The starting design is a nanobody whose CDR2 and CDR3 loops rest against strands and neighboring loops of the phosphocarrier protein HPr from Desulfovibrionales.

Target sequence: MTFDNQTPGAESGKTESRQVVVANEHGLHARPAGKLAQKAQAFQADILIVHDEQVVDAKSILDVLTLAAGPGEVLEIRATGSDAAEAADVLEALFKNNFEE

Starting nanobody: DVQLVESGGGLVQPGGSLRLSCAASGRIFTISALGWFRQAPGKEREFIGAILRTSEVSYYAVSEKGRFTISRDNSKNTLYLQMNSLRPEDTAVYYCAAKKKLSLKGKASEYDYWGQGTLVTVSS

In silico complex, binder last:
Amino acid sequence: MTFDNQTPGAESGKTESRQVVVANEHGLHARPAGKLAQKAQAFQADILIVHDEQVVDAKSILDVLTLAAGPGEVLEIRATGSDAAEAADVLEALFKNNFEE
Amino acid sequence: DVQLVESGGGLVQPGGSLRLSCAASGRIFTISALGWFRQAPGKEREFIGAILRTSEVSYYAVSEKGRFTISRDNSKNTLYLQMNSLRPEDTAVYYCAAKKKLSLKGKASEYDYWGQGTLVTVSS
């Protein structure tokens, strides 16, 4: 599914994009997927995770699990909205800390 | 076409440090990731780690023990491997490698370009 940001005249903030790597040993299984979704849900921004040509909603555990992302795979976090920069920073930190918090 | 040339190898005492360099030239804009491998005598080639060409995102082998750090300088098209607390078992030929695929996995078959290697000998 490809939706551009079509909010005409709305100042919803710019799209933030971050590349991250799945470094935890077993990949984005249920526990890290749950932590990712929980953190993403704290923000108003629309947050997508991109892998290859697959795009999923970072706030949905089930969507994140469909990525089946394993160790060493590179993902893109795309956040759009008024708190997009903060959201991207928080989610990037999760990947950098291997979801240990 | 991409060419990779390693340098900086040599003899170093146990406990010492060494920084390897890998100069990249040619169509480097086609490269998504660069990495380091090593091959000790009689062993299979072993992945050390990799870094994206255009960001600071890096990934190291699970067996990596925090003694090695990968970095790069895009203004010089150079990849580095900083090795600290070296041990005799680190003796190997070290290879720089690059790939077009956007992935930091350590599967050697994904790497499209390889340098000739530089020998590191750790011995007193």
């Amino acid at each position: 599914m490809t939706f551009d940001n079509q909010t005409p005249g709305a100042e919803s903030g710019k799209t933030e994009s971050r590349q991250v790597v799945v470094a935890n040993e077993h990949g984005l299984h249920a526990r890290p997927a749950g932590k990712l979704a929980q953190k993403a849900q704290a923000f108003q921004a629309d947050i997508l995770i991109v892998h290859d040509e697959q795009v999923v909603d970072a706030k949905s555990i089930l969507d994140v699990l469909t990525l089946a992302a394993g160790p060493g795979e590179v993902l893109e976090i795309r956040a759009t909205g008024s708190d997009a920069a903060e959201a991207a920073d928080v989610l990037e930190a999760l990947f950098k800390n291997n979801f240990e918090e | 076409d991409v060419q990779l040339v390693e340098s900086g190898g040599g003899l170093v005492q146990p406990g010492g440090s060494l920084r390897l360099s890998c100069a990249a030239s040619g169509r480097i804009f086609t490269i998504s990731a660069l990495g380091w491998f090593r091959q000790a005598p009689g062993k299979e080639r072993e992945f050390i780690g990799a870094i994206l060409r255009t960001s600071e995102v890096s990934y190291y082998a699970v067996s990596e023990k925090g003694r090695f750090t990968i970095s790069r300088d895009n203004s010089k098209n150079t990849l580095y491997l900083q090795m600290n607390s070296l041990r005799p078992e680190d003796t190997a030929v070290y290879y720089c490698a690059a790939k077009k695929k956007l992935s930091l996995k350590g599967k050697a078959s994904e790497y499209d370009y390889w340098g000739q290697g530089t020998l590191v000998t750790v011995s007193s």

Numbering runs sequentially along each chain, without an antibody scheme, and all edits are to the binder. Its L52, V57, Y59, L102 and L104 cover a largely nonpolar patch around target V21 and V74, while its CDR3 backbone hydrogen-bonds to target G72. All structures and outcomes here are computed predictions, untested by experiment. Each variant is compared with the incumbent, the best design so far.

Q: L52 lies against target Q19 and V74, and Y59 against target V21, A23, P71 and G72. What happens with L52→N and Y59→L?

A: Predicted binding is greatly reduced, with no reliable placement on the target. Making one contact polar and removing an aromatic ring probably leaves the patch poorly covered.

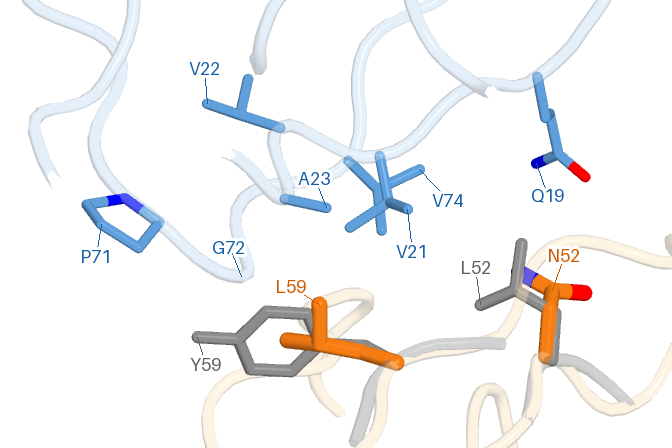
L52→N and Y59→L are overlaid on the earlier pose near target Q19, V21, P71 and V74, with old side chains gray, new ones orange and target residues blue. Throughout, dashed lines are the polar contacts of just the one model drawn; the text counts only contacts that most of the models share.

Q: S55 hydrogen-bonds to target Q19. K105 touches target G72 and E73, making a backbone hydrogen bond with the first and a salt bridge with the second. How do S55→I and K105→R fare?

A: The variant is predicted to bind worse. R105 keeps lysine's contacts, while I55 merely leans on Q19, so the lost hydrogen bond may be the cost.

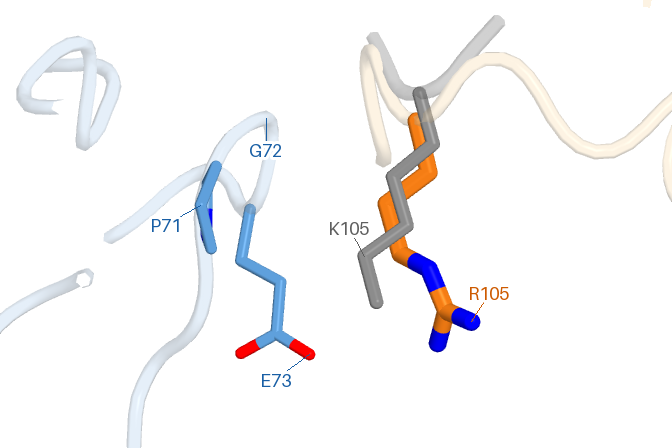
K105→R is shown beside target P71, G72 and E73.

Q: L34, in CDR1, has no consistent target contact, and L102 rests on target V74. What about L34→M and L102→P?

A: The calculation strongly disfavors them and finds no convincing pose. Proline may distort CDR3, though methionine could also disturb the fold.

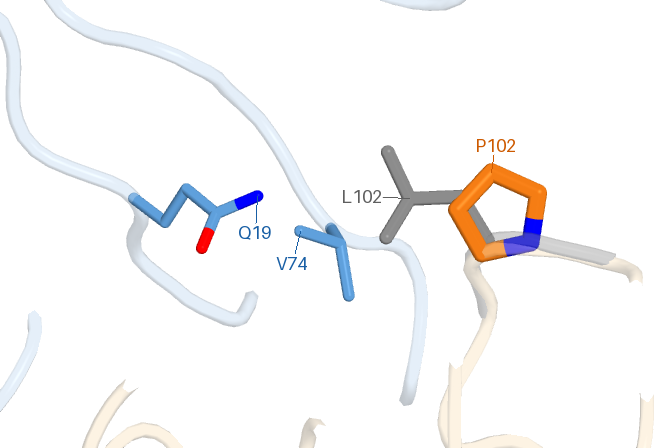
L102→P is overlaid on the earlier pose near target Q19 and V74.

Q: S58 grazes target V21, and S103 grazes target G72 and V74. What follows from S58→M and S103→A?

A: The variant is far inferior by the score, and its placement is uncertain. Such faint contacts do not explain the loss.

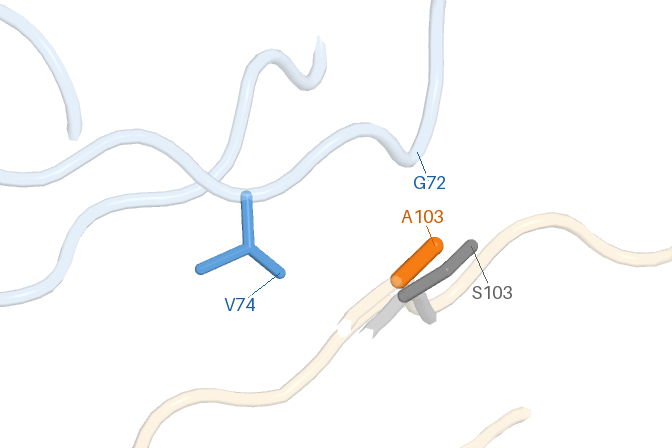
S103→A appears with target G72 and V74.

Q: T54 brushes target Q19, while V57 sits on target Q19 and V21. What do T54→L and V57→S do?

A: Predicted binding is sharply reduced, leaving no dependable pose. A small, polar serine may cover V21 poorly, but the edit at 54 could contribute.

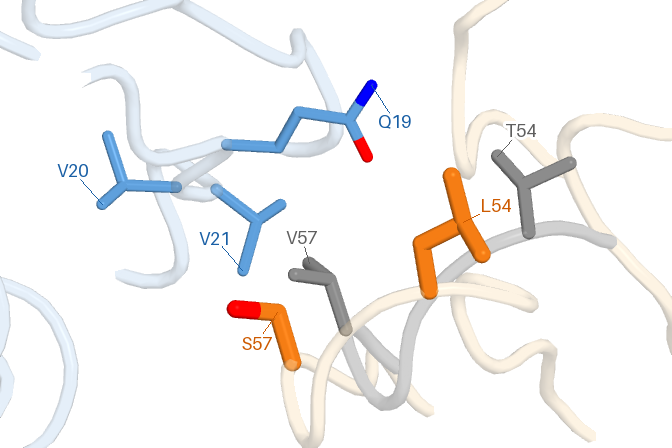
T54→L and V57→S appear with target Q19, V20 and V21.

Q: V57 meets target Q19 and V21, and K105 holds target G72 and E73. What if V57→L accompanies K105→R?

A: Predicted binding is improved, and both edits enter the incumbent. L57 keeps valine's contacts and also reaches target V20 and V74, while R105 preserves lysine's. Leucine's longer reach is a plausible cause, although neither edit is tested alone.

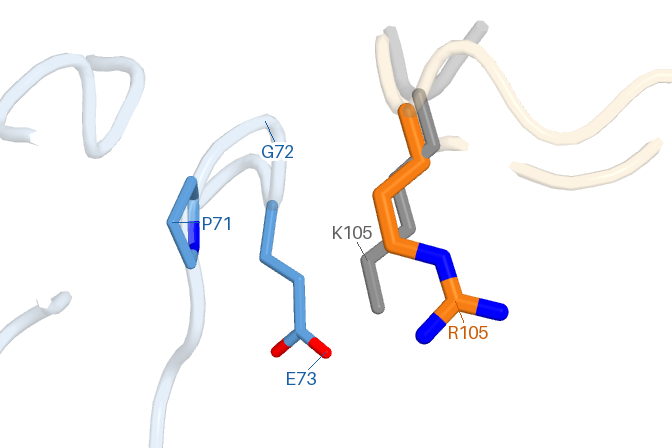
K105→R is drawn with target P71, G72 and E73.

Q: L57 now spans target Q19, V20, V21 and V74, beside Y59 on target V21, A23, P71 and G72. How do L57→Y and Y59→G compare?

A: This variant is predicted to bind much worse and has no clear pose. Glycine removes the side chain at 59, and a ring at 57 apparently cannot substitute.

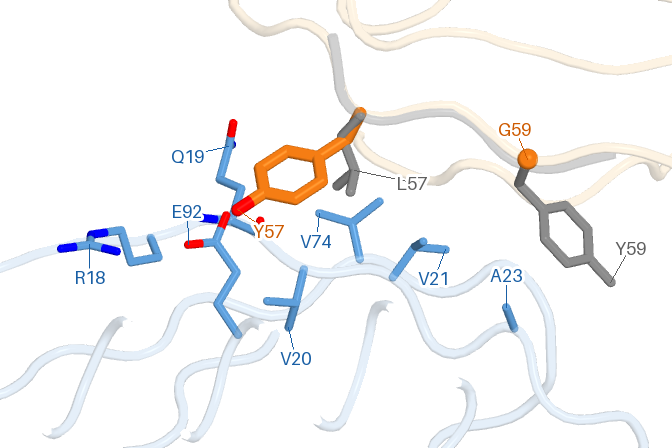
L57→Y and Y59→G are overlaid on the earlier pose near target Q19, V20, V21, A23 and V74.

Q: Starting from those same contacts, what about L57→V and Y59→T?

A: They are heavily disfavored by the calculation, with no trustworthy placement. The starting design accommodates valine at 57, so suspicion falls on threonine, probably too short to replace the ring.

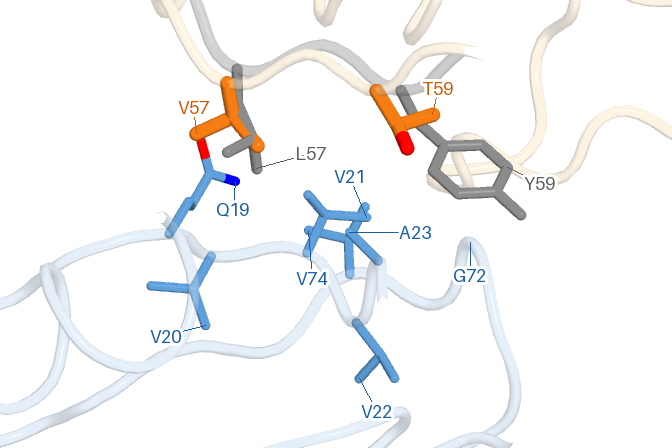
L57→V and Y59→T are shown with target Q19, V21, A23, G72 and V74.

Q: T54 only skims target Q19, as S103 does target G72 and V74. What comes of T54→Q and S103→V?

A: Predicted binding is much reduced, and no firm pose emerges. The old contacts offer little explanation.

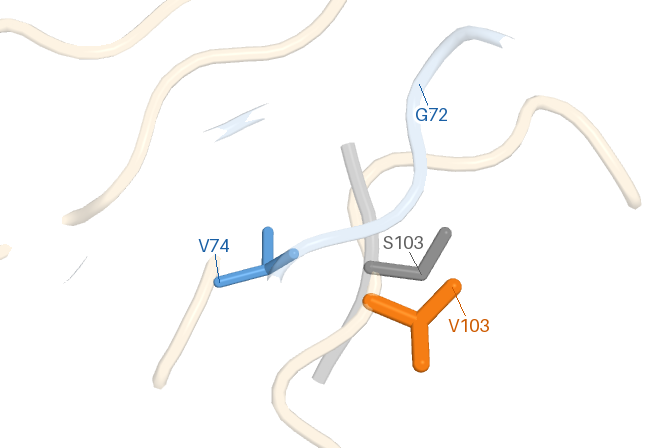
S103→V is drawn beside target G72 and V74.

Q: K99 and K107, both in CDR3, make no lasting contact with the target. What is the effect of K99→R and K107→I?

A: The variant is superior by the score and becomes the incumbent, retaining L57 and R105. Neither new residue steadily touches the target, so their contacts cannot explain the gain. An effect on loop shape is possible.

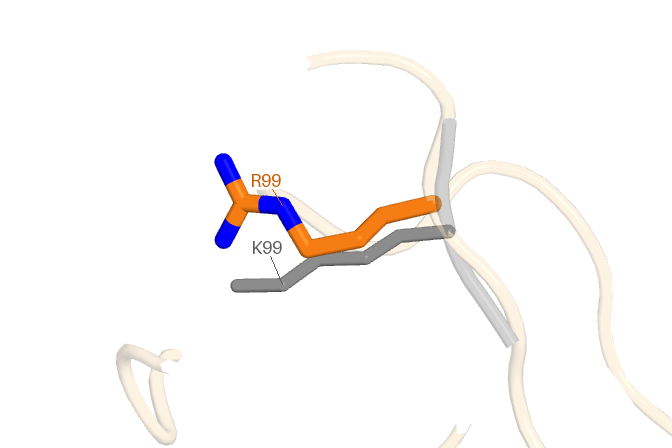
K99→R is shown with no target residue near enough to draw.

Q: L102 covers target V74, and R105 bonds to target G72 through its backbone and E73 through its charge. How do L102→I and R105→I fare?

A: The design is predicted to bind far worse and lacks a credible pose. Isoleucine cannot form the salt bridge, and its branching near the backbone may fit poorly at either position.

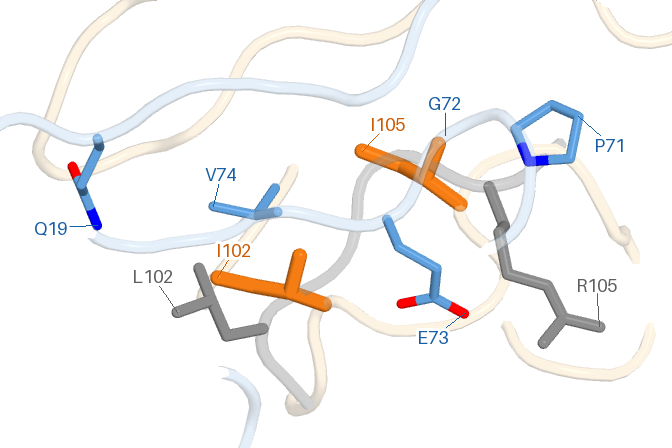
L102→I and R105→I are overlaid on the earlier pose near target G72, E73 and V74.

Q: L52 now only brushes target Q19 and V74, while R105 pairs with target E73. What happens with L52→W and R105→S?

A: The calculation strongly disfavors the pair, leaving the pose unresolved. Serine gives up the charge and tryptophan may crowd the interface, so either could be responsible.

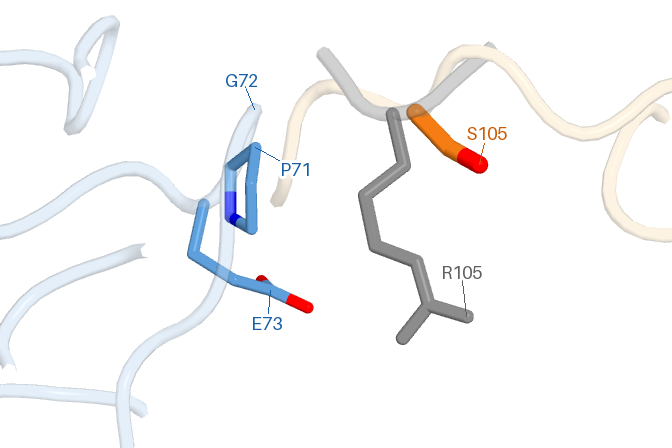
R105→S is overlaid on the earlier pose beside target P71, G72 and E73.

Q: T54 now has no regular target contact. L104 nestles against target V21 and V74 and shares a backbone hydrogen bond with target G72. What about T54→I and L104→Y?

A: By the score this variant is far inferior, with no reliable placement. Tyrosine may be too bulky to let the backbone stay against G72, though the edits cannot be separated.

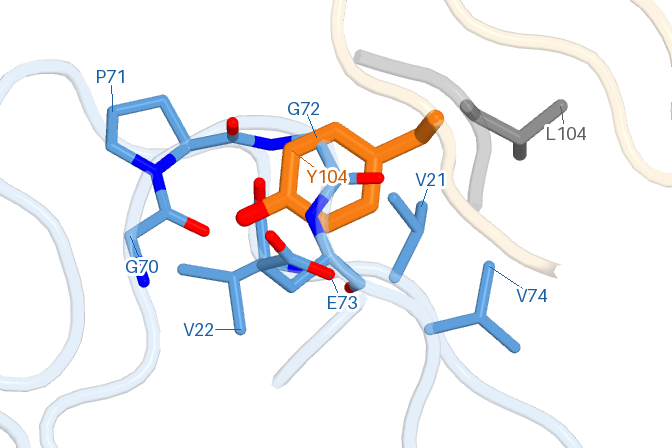
L104→Y is overlaid on the earlier pose near target V21, G72 and V74.

Q: L57 and L104 both press on target V21 and V74. What do L57→V and L104→I bring?

A: Predicted binding is greatly reduced, and the pose is uncertain. Both residues remain hydrophobic, which suggests that reach and branching matter too.

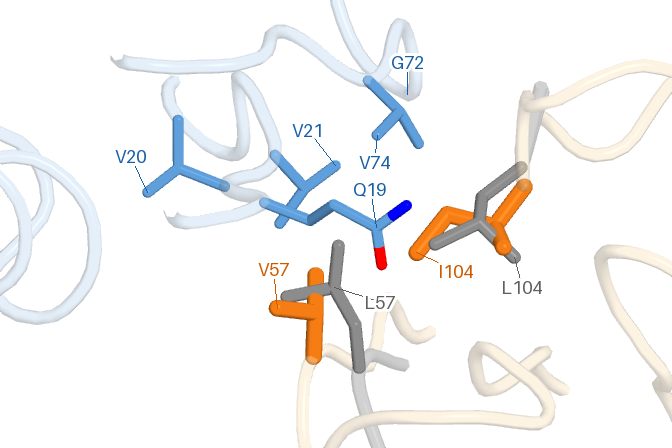
L57→V and L104→I appear with target Q19, V20, V21, G72 and V74.

Q: In the incumbent, K101 forms a salt bridge with target D52, as R105 does with target E73. How do K101→H and R105→I compare?

A: The variant is predicted to bind much worse, without a convincing pose. Histidine is mostly neutral and isoleucine uncharged, so both bridges are probably lost.

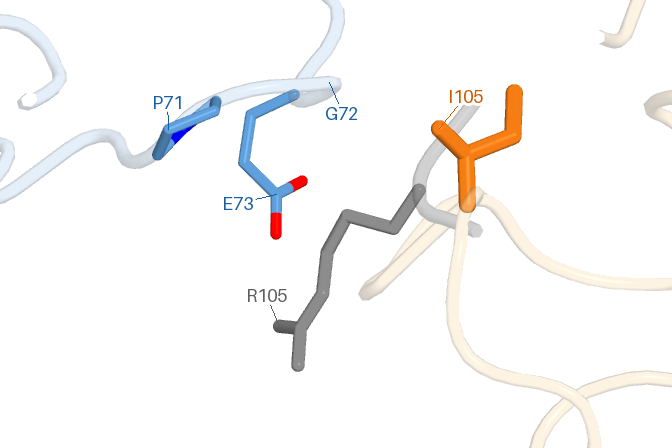
R105→I is overlaid on the earlier pose beside target P71, G72 and E73.

Q: Y59 lies across target V21, A23, P71 and G72, and S103 now hydrogen-bonds to target E73. What follows from Y59→M and S103→Y?

A: The pair is strongly disfavored by the calculation, and no clear placement results. Methionine may miss the ring's broad contact, while tyrosine may not fit where serine does.

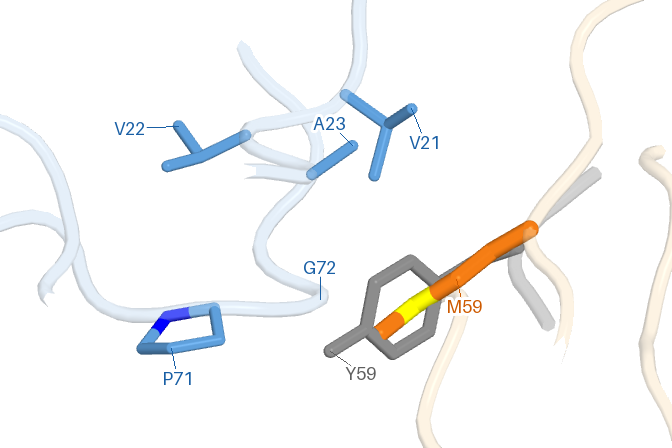
Y59→M is shown with target V21, V22, A23, P71 and G72.

Q: With S103 bonded to target E73 and L104 against target V21 and V74, what do S103→H and L104→V do?

A: Predicted binding is sharply reduced, with no dependable pose. Valine may fall short of the patch, and histidine may not reproduce serine's hydrogen bond.

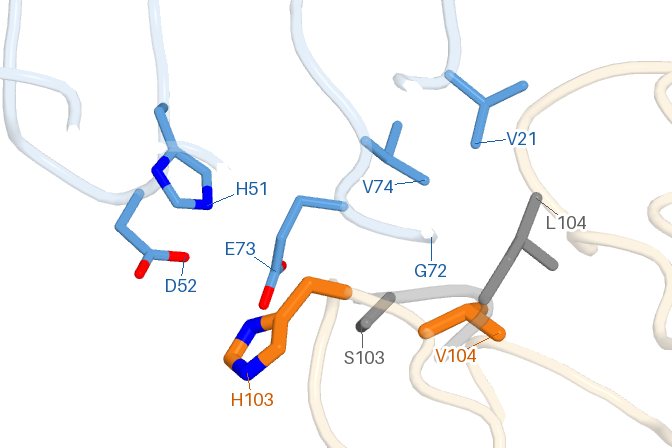
S103→H and L104→V are overlaid on the earlier pose near target V21, D52, G72, E73 and V74.

The best design overall carries V57→L, K99→R, K105→R and K107→I. It is predicted to bind far better than the start, with moderate confidence in the modelled interface.

Final nanobody: DVQLVESGGGLVQPGGSLRLSCAASGRIFTISALGWFRQAPGKEREFIGAILRTSELSYYAVSEKGRFTISRDNSKNTLYLQMNSLRPEDTAVYYCAARKKLSLRGIASEYDYWGQGTLVTVSS

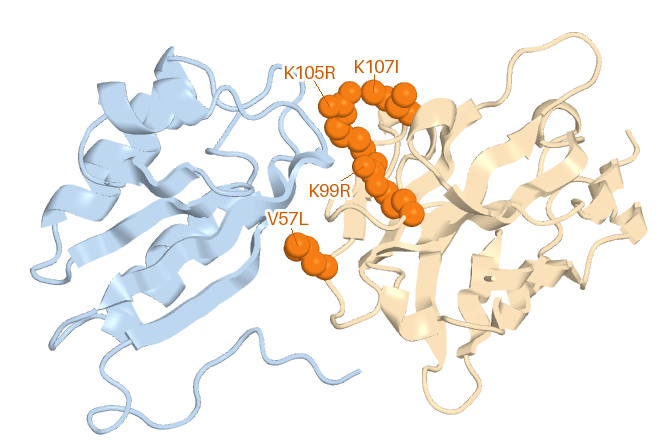
The final complex shows the target in pale blue and the binder in pale orange, with side chains that differ from the start as orange spheres.

Against this target, the predictions favor closely fitted hydrophobic cover over target V21 and V74, supplied by binder leucines at 57, 102 and 104, with binder Y59 extending toward target A23 and P71. Polar contacts border that patch. The backbone at binder 104 and 105 bonds to target G72, binder S103 and a positive side chain at 105 engage target E73, and binder K101 pairs with target D52. Binder R99 and I107 are favored together for reasons their contacts do not reveal.

Because the edits come in pairs, preferences at single positions remain inferences. The predictions argue against removing the binder's ring at 59, losing its charge at 105, replacing its small serine at 103, or exchanging its interface leucines, even for valine or isoleucine.